The target is an integrase from Paracoccaceae, possibly a single domain of it.

Target sequence: MTKLNDSQLRKLKPTEKTQKIGDGLGLTFVLKPNGSRYWHFNYRWYGKQRTISFGTYPETSLKSARDQRTEAREFLAQKIDPSAERKNSNLAAREAEIAKVRADVHLEELNAD

Starting nanobody, numbered sequentially along the chain: QVQLVESGGGLVQPGRSLRLSCAASGYDIGKKASAWYRQAPGKQRELVASIWRSGLKLYADSVKGRFTISRDNGKNTVYLQMNSLKPEDTAVYYCNVDLGKYWGQGTQVTVSS

Folding the sequences together gives this model.
Amino acid sequence: MTKLNDSQLRKLKPTEKTQKIGDGLGLTFVLKPNGSRYWHFNYRWYGKQRTISFGTYPETSLKSARDQRTEAREFLAQKIDPSAERKNSNLAAREAEIAKVRADVHLEELNAD
Amino acid sequence: QVQLVESGGGLVQPGRSLRLSCAASGYDIGKKASAWYRQAPGKQRELVASIWRSGLKLYADSVKGRFTISRDNGKNTVYLQMNSLKPEDTAVYYCNVDLGKYWGQGTQVTVSS
């Protein structure tokens, strides 16, 4: 535990901009202007940035989010991608296709809960 | 000493459902993540779904909304509910526990008219 506590999380208020606050080792608390609160785990996988949603706060507590971070990092230590979404193997074509879909609606990150 | 016994595979028509079971003995499935992988002829084994110690569930994009992973710690059993089956779901399905350490022998799922 390096940065966050529950008191801070409960007191955070939405602003006009999305707030992203790290707890270290890839775990990030995200607070949207509309008040939505999420846990993201960010990591690199063979040079690509990847993100897993651990769900919403407070449904996923700070303790649970940290436990999930630990579990995700166990996958990485075993050289296993913790995400099931791993084979966008045609880099340029798949990234361009995904970017167009993401420009419309990025449901996976918004629907983390 | 660790045994994983898969069941529930078979031949079904497109659009039908199957439920796979993976009963574990000699290993407590609540200690680490469990997963289902599949391998179609001529393809590499791919992750289909995982359920983490924390209860987090992750799915391959190709099965999201159709497949559900679950576990019953009391029965020491991991399940995969497969709805709206398609011919491209045809594969041998493997249960895995403990981050790639223990594997079942696989159960065949064939989706064909």

All structures and binding effects described here are calculated, not measured.

Round 1 introduces p.Trp52Ser + p.Arg53Ile into the nanobody's CDR2. Trp52 lies against target Phe54, Glu71, Ala72, Phe75 and Pro82, while Arg53 rests on target Glu71 and hydrogen-bonds to it through the backbone. The pair is predicted to be strongly deleterious, and the starting design remains the current lead. No reliable binding geometry emerges. Serine probably cannot cover the largely hydrophobic surface beneath the indole ring, although Ile53 may share the blame.

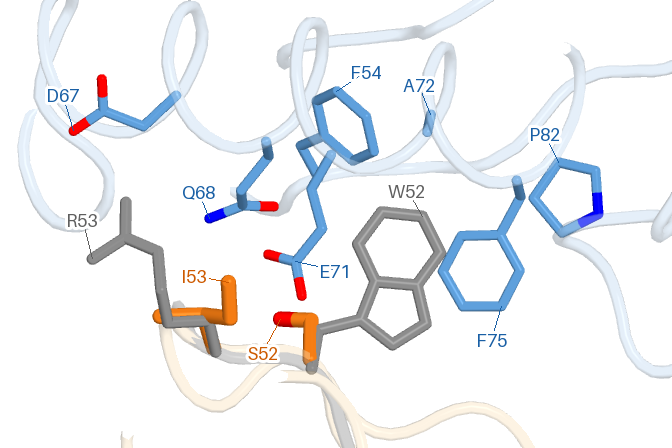
p.Trp52Ser + p.Arg53Ile overlaid on the earlier pose near target Phe54, Glu71 and Phe75, with old side chains gray, new ones orange and target residues blue. Each close-up shows one of several predicted models, with close polar atoms joined by dashes; the text counts only contacts that most of the models share.

Round 2 combines p.Arg53Met + p.Tyr59Phe, changing the binder's Glu71 contact and a CDR2 tyrosine that only grazes target Ala84. A large loss is predicted, and the model cannot place the variant with confidence. Methionine keeps a long side chain but gives up a positive charge beside an acidic stretch of target helix, a plausible cost that cannot be separated from removing the tyrosine hydroxyl.

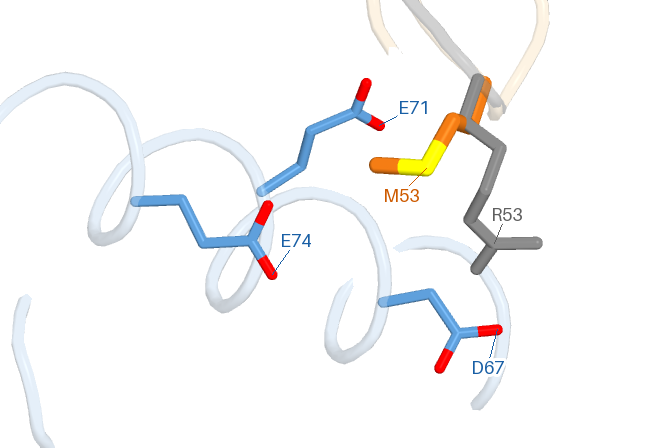
p.Arg53Met overlaid on the earlier pose, with target Asp67, Glu71 and Glu74.

In round 3, the mutations are p.Lys32Arg + p.Leu56Ile. Lys32, in CDR1, forms a salt bridge with target Glu74, and Leu56, in CDR2, touches target Phe54 and Gln68. The calculation strongly disfavors the combination and yields no dependable pose. Both substitutions are conservative, and the contacts do not explain so large an effect.

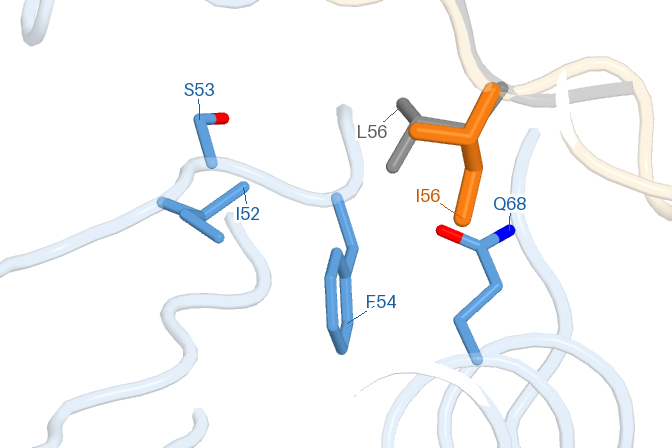
p.Leu56Ile overlaid on the earlier pose, with target Ile52, Phe54 and Gln68.

Round 4 tests p.Leu56Phe + p.Leu99Tyr. Alongside the same CDR2 leucine, it replaces a CDR3 leucine that sits against target Glu74 and Phe75. This pair is expected to enhance affinity and becomes the current lead. Phe56 keeps the leucine's partners and extends along the target strand to Ile52 and Ser53. Tyr99 also keeps its predecessor's contacts, while reaching target Glu71 and hydrogen-bonding to it. Binder Trp52 now touches target Gln68, the Lys32 salt bridge disappears, and framework Asp61 is no longer close to the like charge of target Glu85. The broader aromatic surfaces and added hydrogen bond probably outweigh the lost bridge, though neither mutation is tested alone.

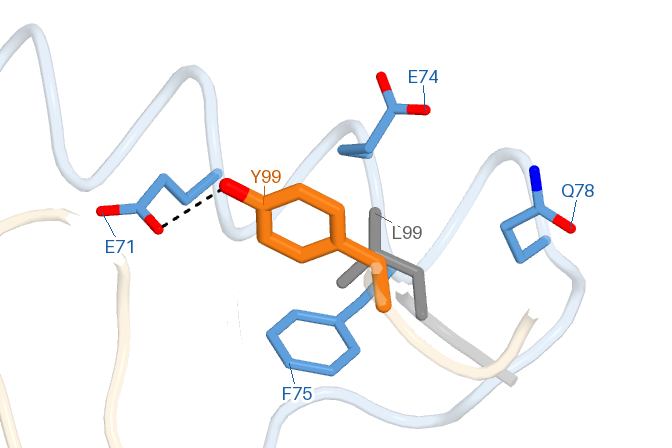
p.Leu99Tyr with the old binder overlaid on the new pose, beside target Glu71, Glu74 and Phe75.

Round 5 applies p.Phe56Leu + p.Tyr99Val to that lead, replacing the ring on the target strand and the ring bonded to target Glu71. The result is computed to be unfavorable, so both aromatics stay. In a shifted pose, Leu56 touches only target Phe54, and Val99 meets target Phe75 and Gln78. Binder Lys32 and Arg53 form salt bridges with target Glu74 and Asp67, respectively, while binder Ser54 trades its hydrogen bonds to Glu71 for one to Gln68. The new charge pairs apparently cannot replace the lost packing and bonds to Glu71.

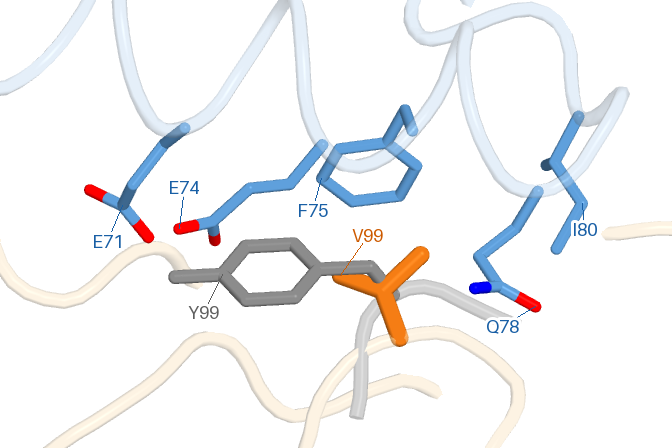
p.Tyr99Val among target Glu71, Glu74, Phe75 and Gln78.

Round 6 makes p.Ser54Thr + p.Leu58Tyr in CDR2. Ser54 hydrogen-bonds to target Glu71 through both backbone and side chain, and Leu58 lightly brushes target Ile52, Pro82 and Ser83. A gain is predicted, making this variant the current lead. Thr54 retains only the backbone bond but now nestles against target Asp67 and Gln68. Tyr58 lies on the target loop at Ser83 and Ala84 and hydrogen-bonds to the Ala84 backbone. Framework Leu47 also picks up target Ser83, and Tyr99 reaches target Gln78. Threonine's extra methyl group and tyrosine's long reach may both help fill a loose interface.

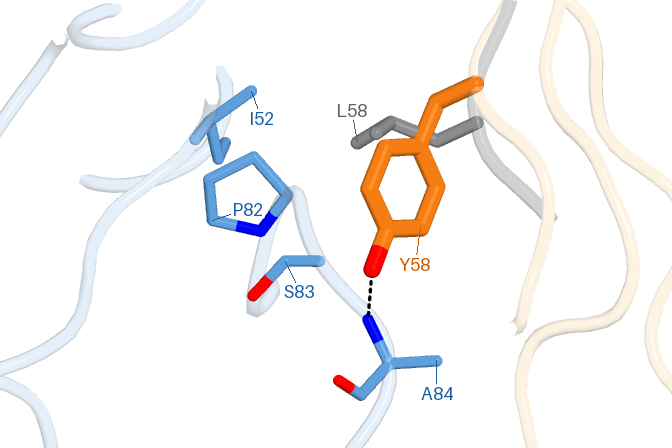
p.Leu58Tyr beside target Ile52, Pro82, Ser83 and Ala84.

Round 7 examines p.Tyr58Phe + p.Gly100Ala. Tyr58 holds the target loop as just described, while Gly100, in CDR3, makes slight contact with target Ile80. Together the mutations are expected to reduce affinity sharply. Phe58 touches Ser83 but loses Ala84 and its hydrogen bond, and Ala100 rests on Ile80. Binder Leu47 moves from Ser83 to Ala84, and binder Asp61 again approaches target Glu85. The missing hydroxyl is a likely cause, but alanine could also restrict a backbone that needs glycine's flexibility.

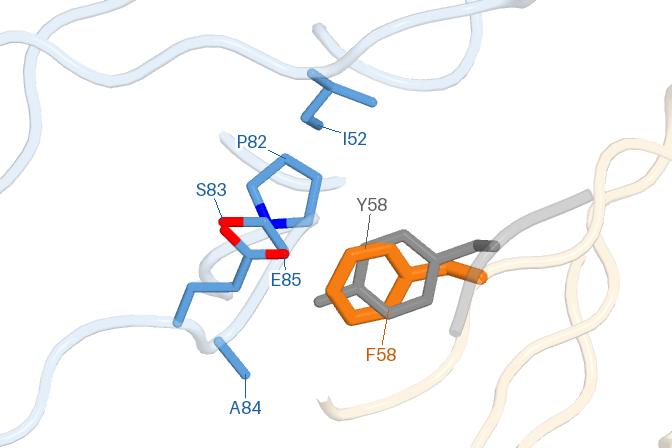
p.Tyr58Phe with target Ser83, Ala84 and Glu85.

For round 8, the lead receives p.Trp52Leu + p.Tyr58His. Trp52 here spans the target's strand (Ile52, Phe54), helix (Gln68, Glu71, Ala72, Phe75) and loop (Pro82), with Tyr58 on the adjoining Ser83 and Ala84. The predicted loss is large, and no convincing complex is obtained. Leucine is hydrophobic but probably too small to bridge these elements, and histidine may fall short of the backbone that tyrosine reaches.

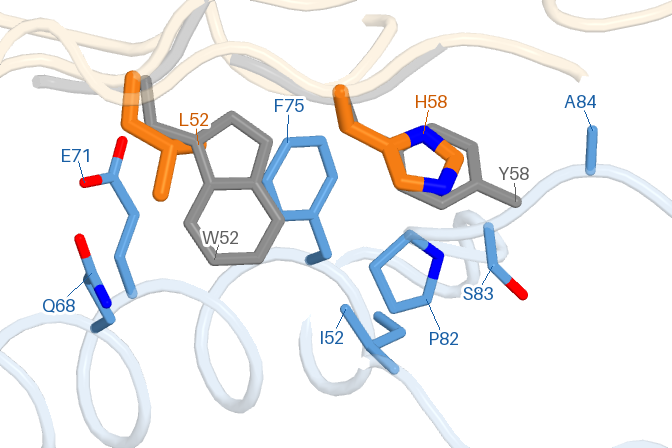
p.Trp52Leu + p.Tyr58His overlaid on the earlier pose, with target Glu71, Phe75, Pro82 and Ala84.

Round 9 pairs p.Thr54Pro + p.Tyr58Gln, altering the residues that hydrogen-bond to target Glu71 and Ala84. These changes are computed to be highly unfavorable, leaving the binding mode unresolved. Proline has no backbone amide hydrogen to donate, so it would be expected to break the bond to Glu71. Glutamine can form hydrogen bonds but offers no ring to lay against the loop.

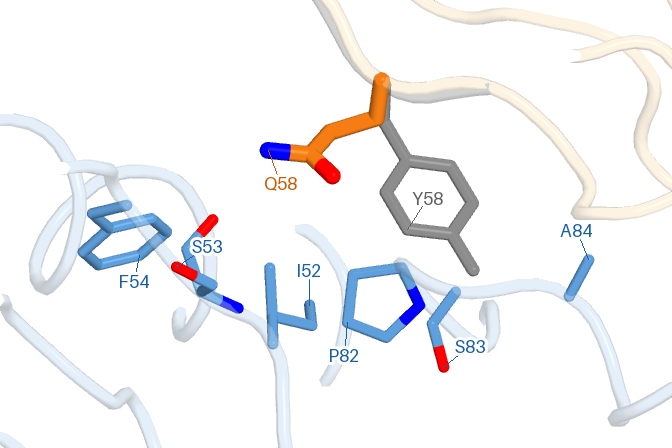
p.Tyr58Gln overlaid on the earlier pose, near target Pro82, Ser83 and Ala84.

Both interface tyrosines change in round 10, with p.Tyr58Pro + p.Tyr99Arg. Tyr58 contacts target Ser83 and Ala84, while Tyr99 lies along target Glu71, Glu74, Phe75 and Gln78. The calculation disfavors the pair, and the lead is unchanged. The binder shifts, with Pro58 only skimming target Pro82 and Ala84. Arg99 gives up Glu71 but forms a salt bridge with Glu74, hydrogen-bonds to Gln78 and touches Phe75 and Ile80. Binder Thr54 gains another bond to Glu71. These polar additions seem insufficient to offset what the tyrosines supplied.

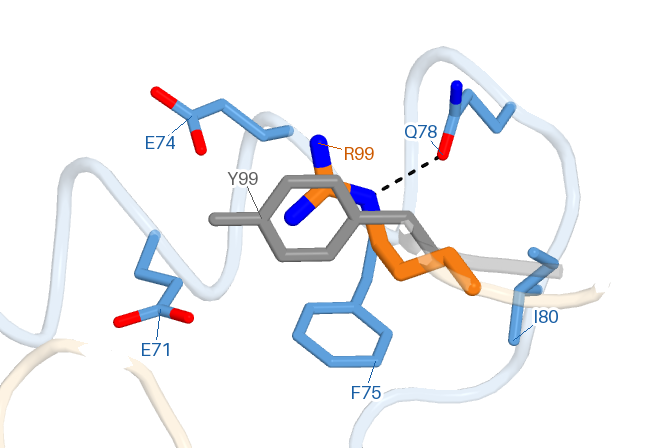
p.Tyr99Arg among target Glu74, Phe75, Gln78 and Ile80.

Round 11 brings in p.Ala33Val + p.Tyr99His. Ala33, in CDR1, touches target Phe75, a partner it shares with Tyr99. The variant is predicted to be markedly deleterious. In the altered pose, Val33 still meets Phe75, but His99 contacts only Phe75 and Ile80, and binder Leu47 leaves target Ser83. The shorter ring probably cannot reach Glu71, and valine's added bulk may help displace the binder.

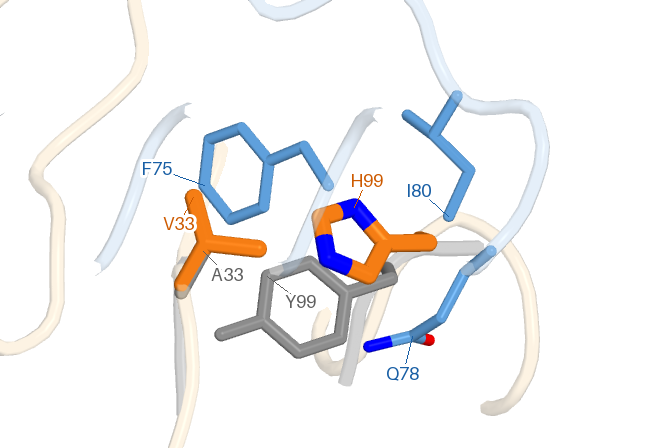
p.Tyr99His + p.Ala33Val with the old binder overlaid on the new pose, beside target Phe75, Gln78 and Ile80.

Round 12 consists of p.Ala33Thr + p.Arg53Lys, replacing the alanine on target Phe75 and the arginine on target Glu71. Affinity is expected to fall steeply, and the model finds no trustworthy placement. Lysine preserves the charge, whereas threonine brings branching and polarity against an aromatic ring. Position 33 is therefore the likelier source of trouble, though this round cannot establish that.

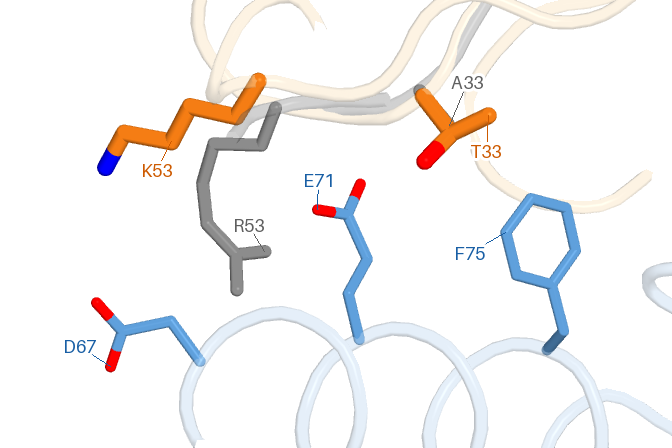
p.Arg53Lys + p.Ala33Thr overlaid on the earlier pose, with target Asp67, Glu71 and Phe75.

In round 13, p.Arg53Tyr + p.Thr54Ile changes neighbors whose backbones both bond to target Glu71, with Thr54 also touching target Asp67 and Gln68. A major loss is predicted, with no well-defined pose. Bulky, uncharged side chains plausibly suit this polar, acidic part of the helix poorly.

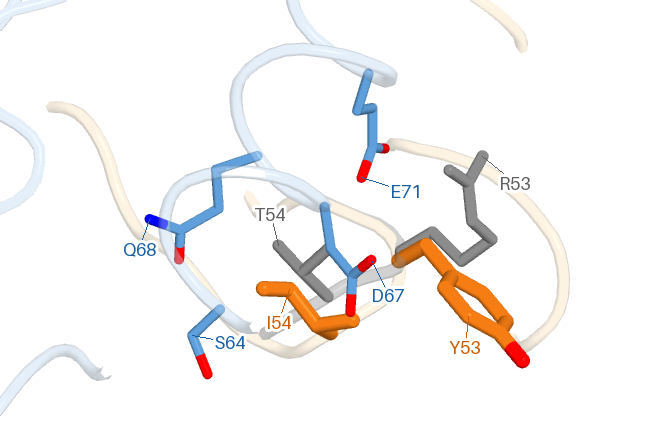
p.Arg53Tyr + p.Thr54Ile overlaid on the earlier pose, with target Asp67, Gln68 and Glu71.

Round 14 evaluates p.Phe56Tyr + p.Tyr58Ile. In the lead, Phe56 covers target Ile52, Phe54 and Gln68, and Tyr58 bonds to the target loop. The combination is strongly disfavored by the calculation. Tyr56 gains a hydrogen bond to the backbone of target Ser53 but loses Ile52, while Ile58 touches Ala84 without bonding to it. Elsewhere, binder Arg53 no longer packs against Glu71, and Tyr99 loses Gln78. A new bond to the strand apparently does not compensate for looser packing and the missing bond to the loop.

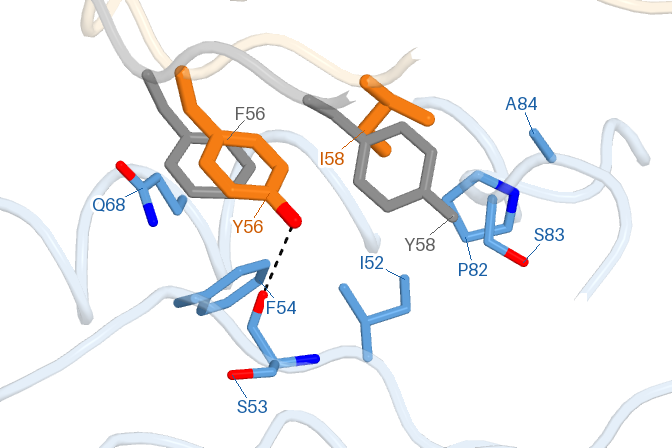
p.Phe56Tyr + p.Tyr58Ile with target Ser53, Phe54, Gln68 and Ala84.

Round 15 uses p.Thr54Leu + p.Tyr99Leu, replacing two helix-facing residues that each hydrogen-bond to target Glu71. The effect is computed to be severely unfavorable, and no credible pose results. Leu99 was compatible with the starting complex, so its return seems an incomplete explanation. Leu54 may additionally crowd target Asp67 and Gln68.

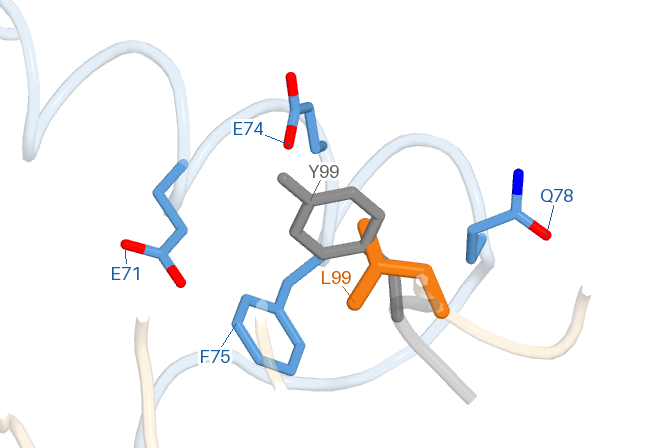
p.Tyr99Leu overlaid on the earlier pose, with target Glu71, Glu74, Phe75 and Gln78.

Round 16 tests p.Asp28Thr + p.Arg53Lys. Asp28, in CDR1, has no persistent target contact, while Arg53 packs and bonds at target Glu71. The pair is predicted to be beneficial and becomes the current lead. Lys53 keeps both interactions, and Thr28 makes no lasting contact either, so the contacts do not explain the gain. Removing a negative charge might ease the approach to an acidic helix. Lysine's acceptance here also strengthens the suspicion that Thr33 caused the predicted loss in round 12.

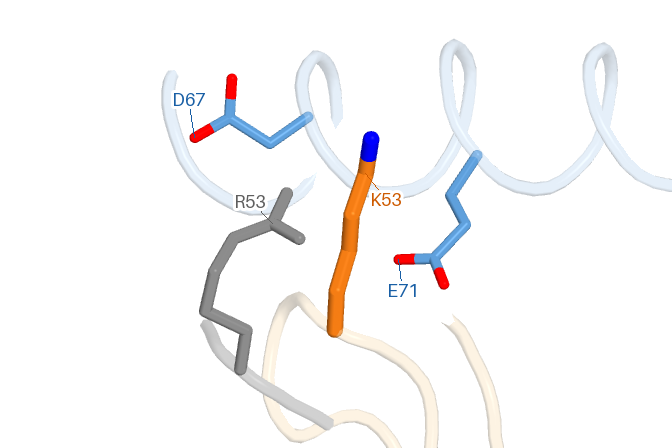
p.Arg53Lys beside target Asp67 and Glu71.

The best design overall is this lead, p.Asp28Thr + p.Arg53Lys + p.Ser54Thr + p.Leu56Phe + p.Leu58Tyr + p.Leu99Tyr. It is predicted to bind far better than the starting nanobody, through a confidently modelled interface that also includes a salt bridge from binder Asp61 to target Arg86.

Its sequence is: QVQLVESGGGLVQPGRSLRLSCAASGYTIGKKASAWYRQAPGKQRELVASIWKTGFKYYADSVKGRFTISRDNGKNTVYLQMNSLKPEDTAVYYCNVDYGKYWGQGTQVTVSS

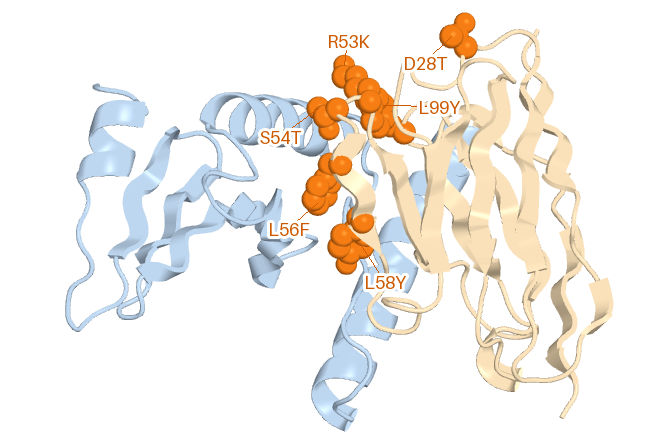
The whole final complex, with the target pale blue, the binder pale orange and side chains that differ from the start as orange spheres.

Against this target, the predictions favor broad aromatic packing combined with hydrogen bonds to Glu71 and the Ala84 backbone. On the binder, that means tryptophan at 52 to span strand, helix and loop, phenylalanine at 56 against the strand, tyrosine at 58 to reach Ala84, and tyrosine at 99 to cover the helix and bond to Glu71. Near Glu71, they favor a positive residue at 53 and a small hydroxyl-bearing one at 54, with both backbone bonds intact. Alanine at 33 is the preferred fit against target Phe75.

The calculations argue against shrinking the aromatics, removing the tyrosine hydroxyls, enlarging positions 33 or 100, placing proline or bulky hydrophobic residues at 54, and trading packing for salt bridges. Because every mutation was tested with a partner, these preferences are inferences from combinations.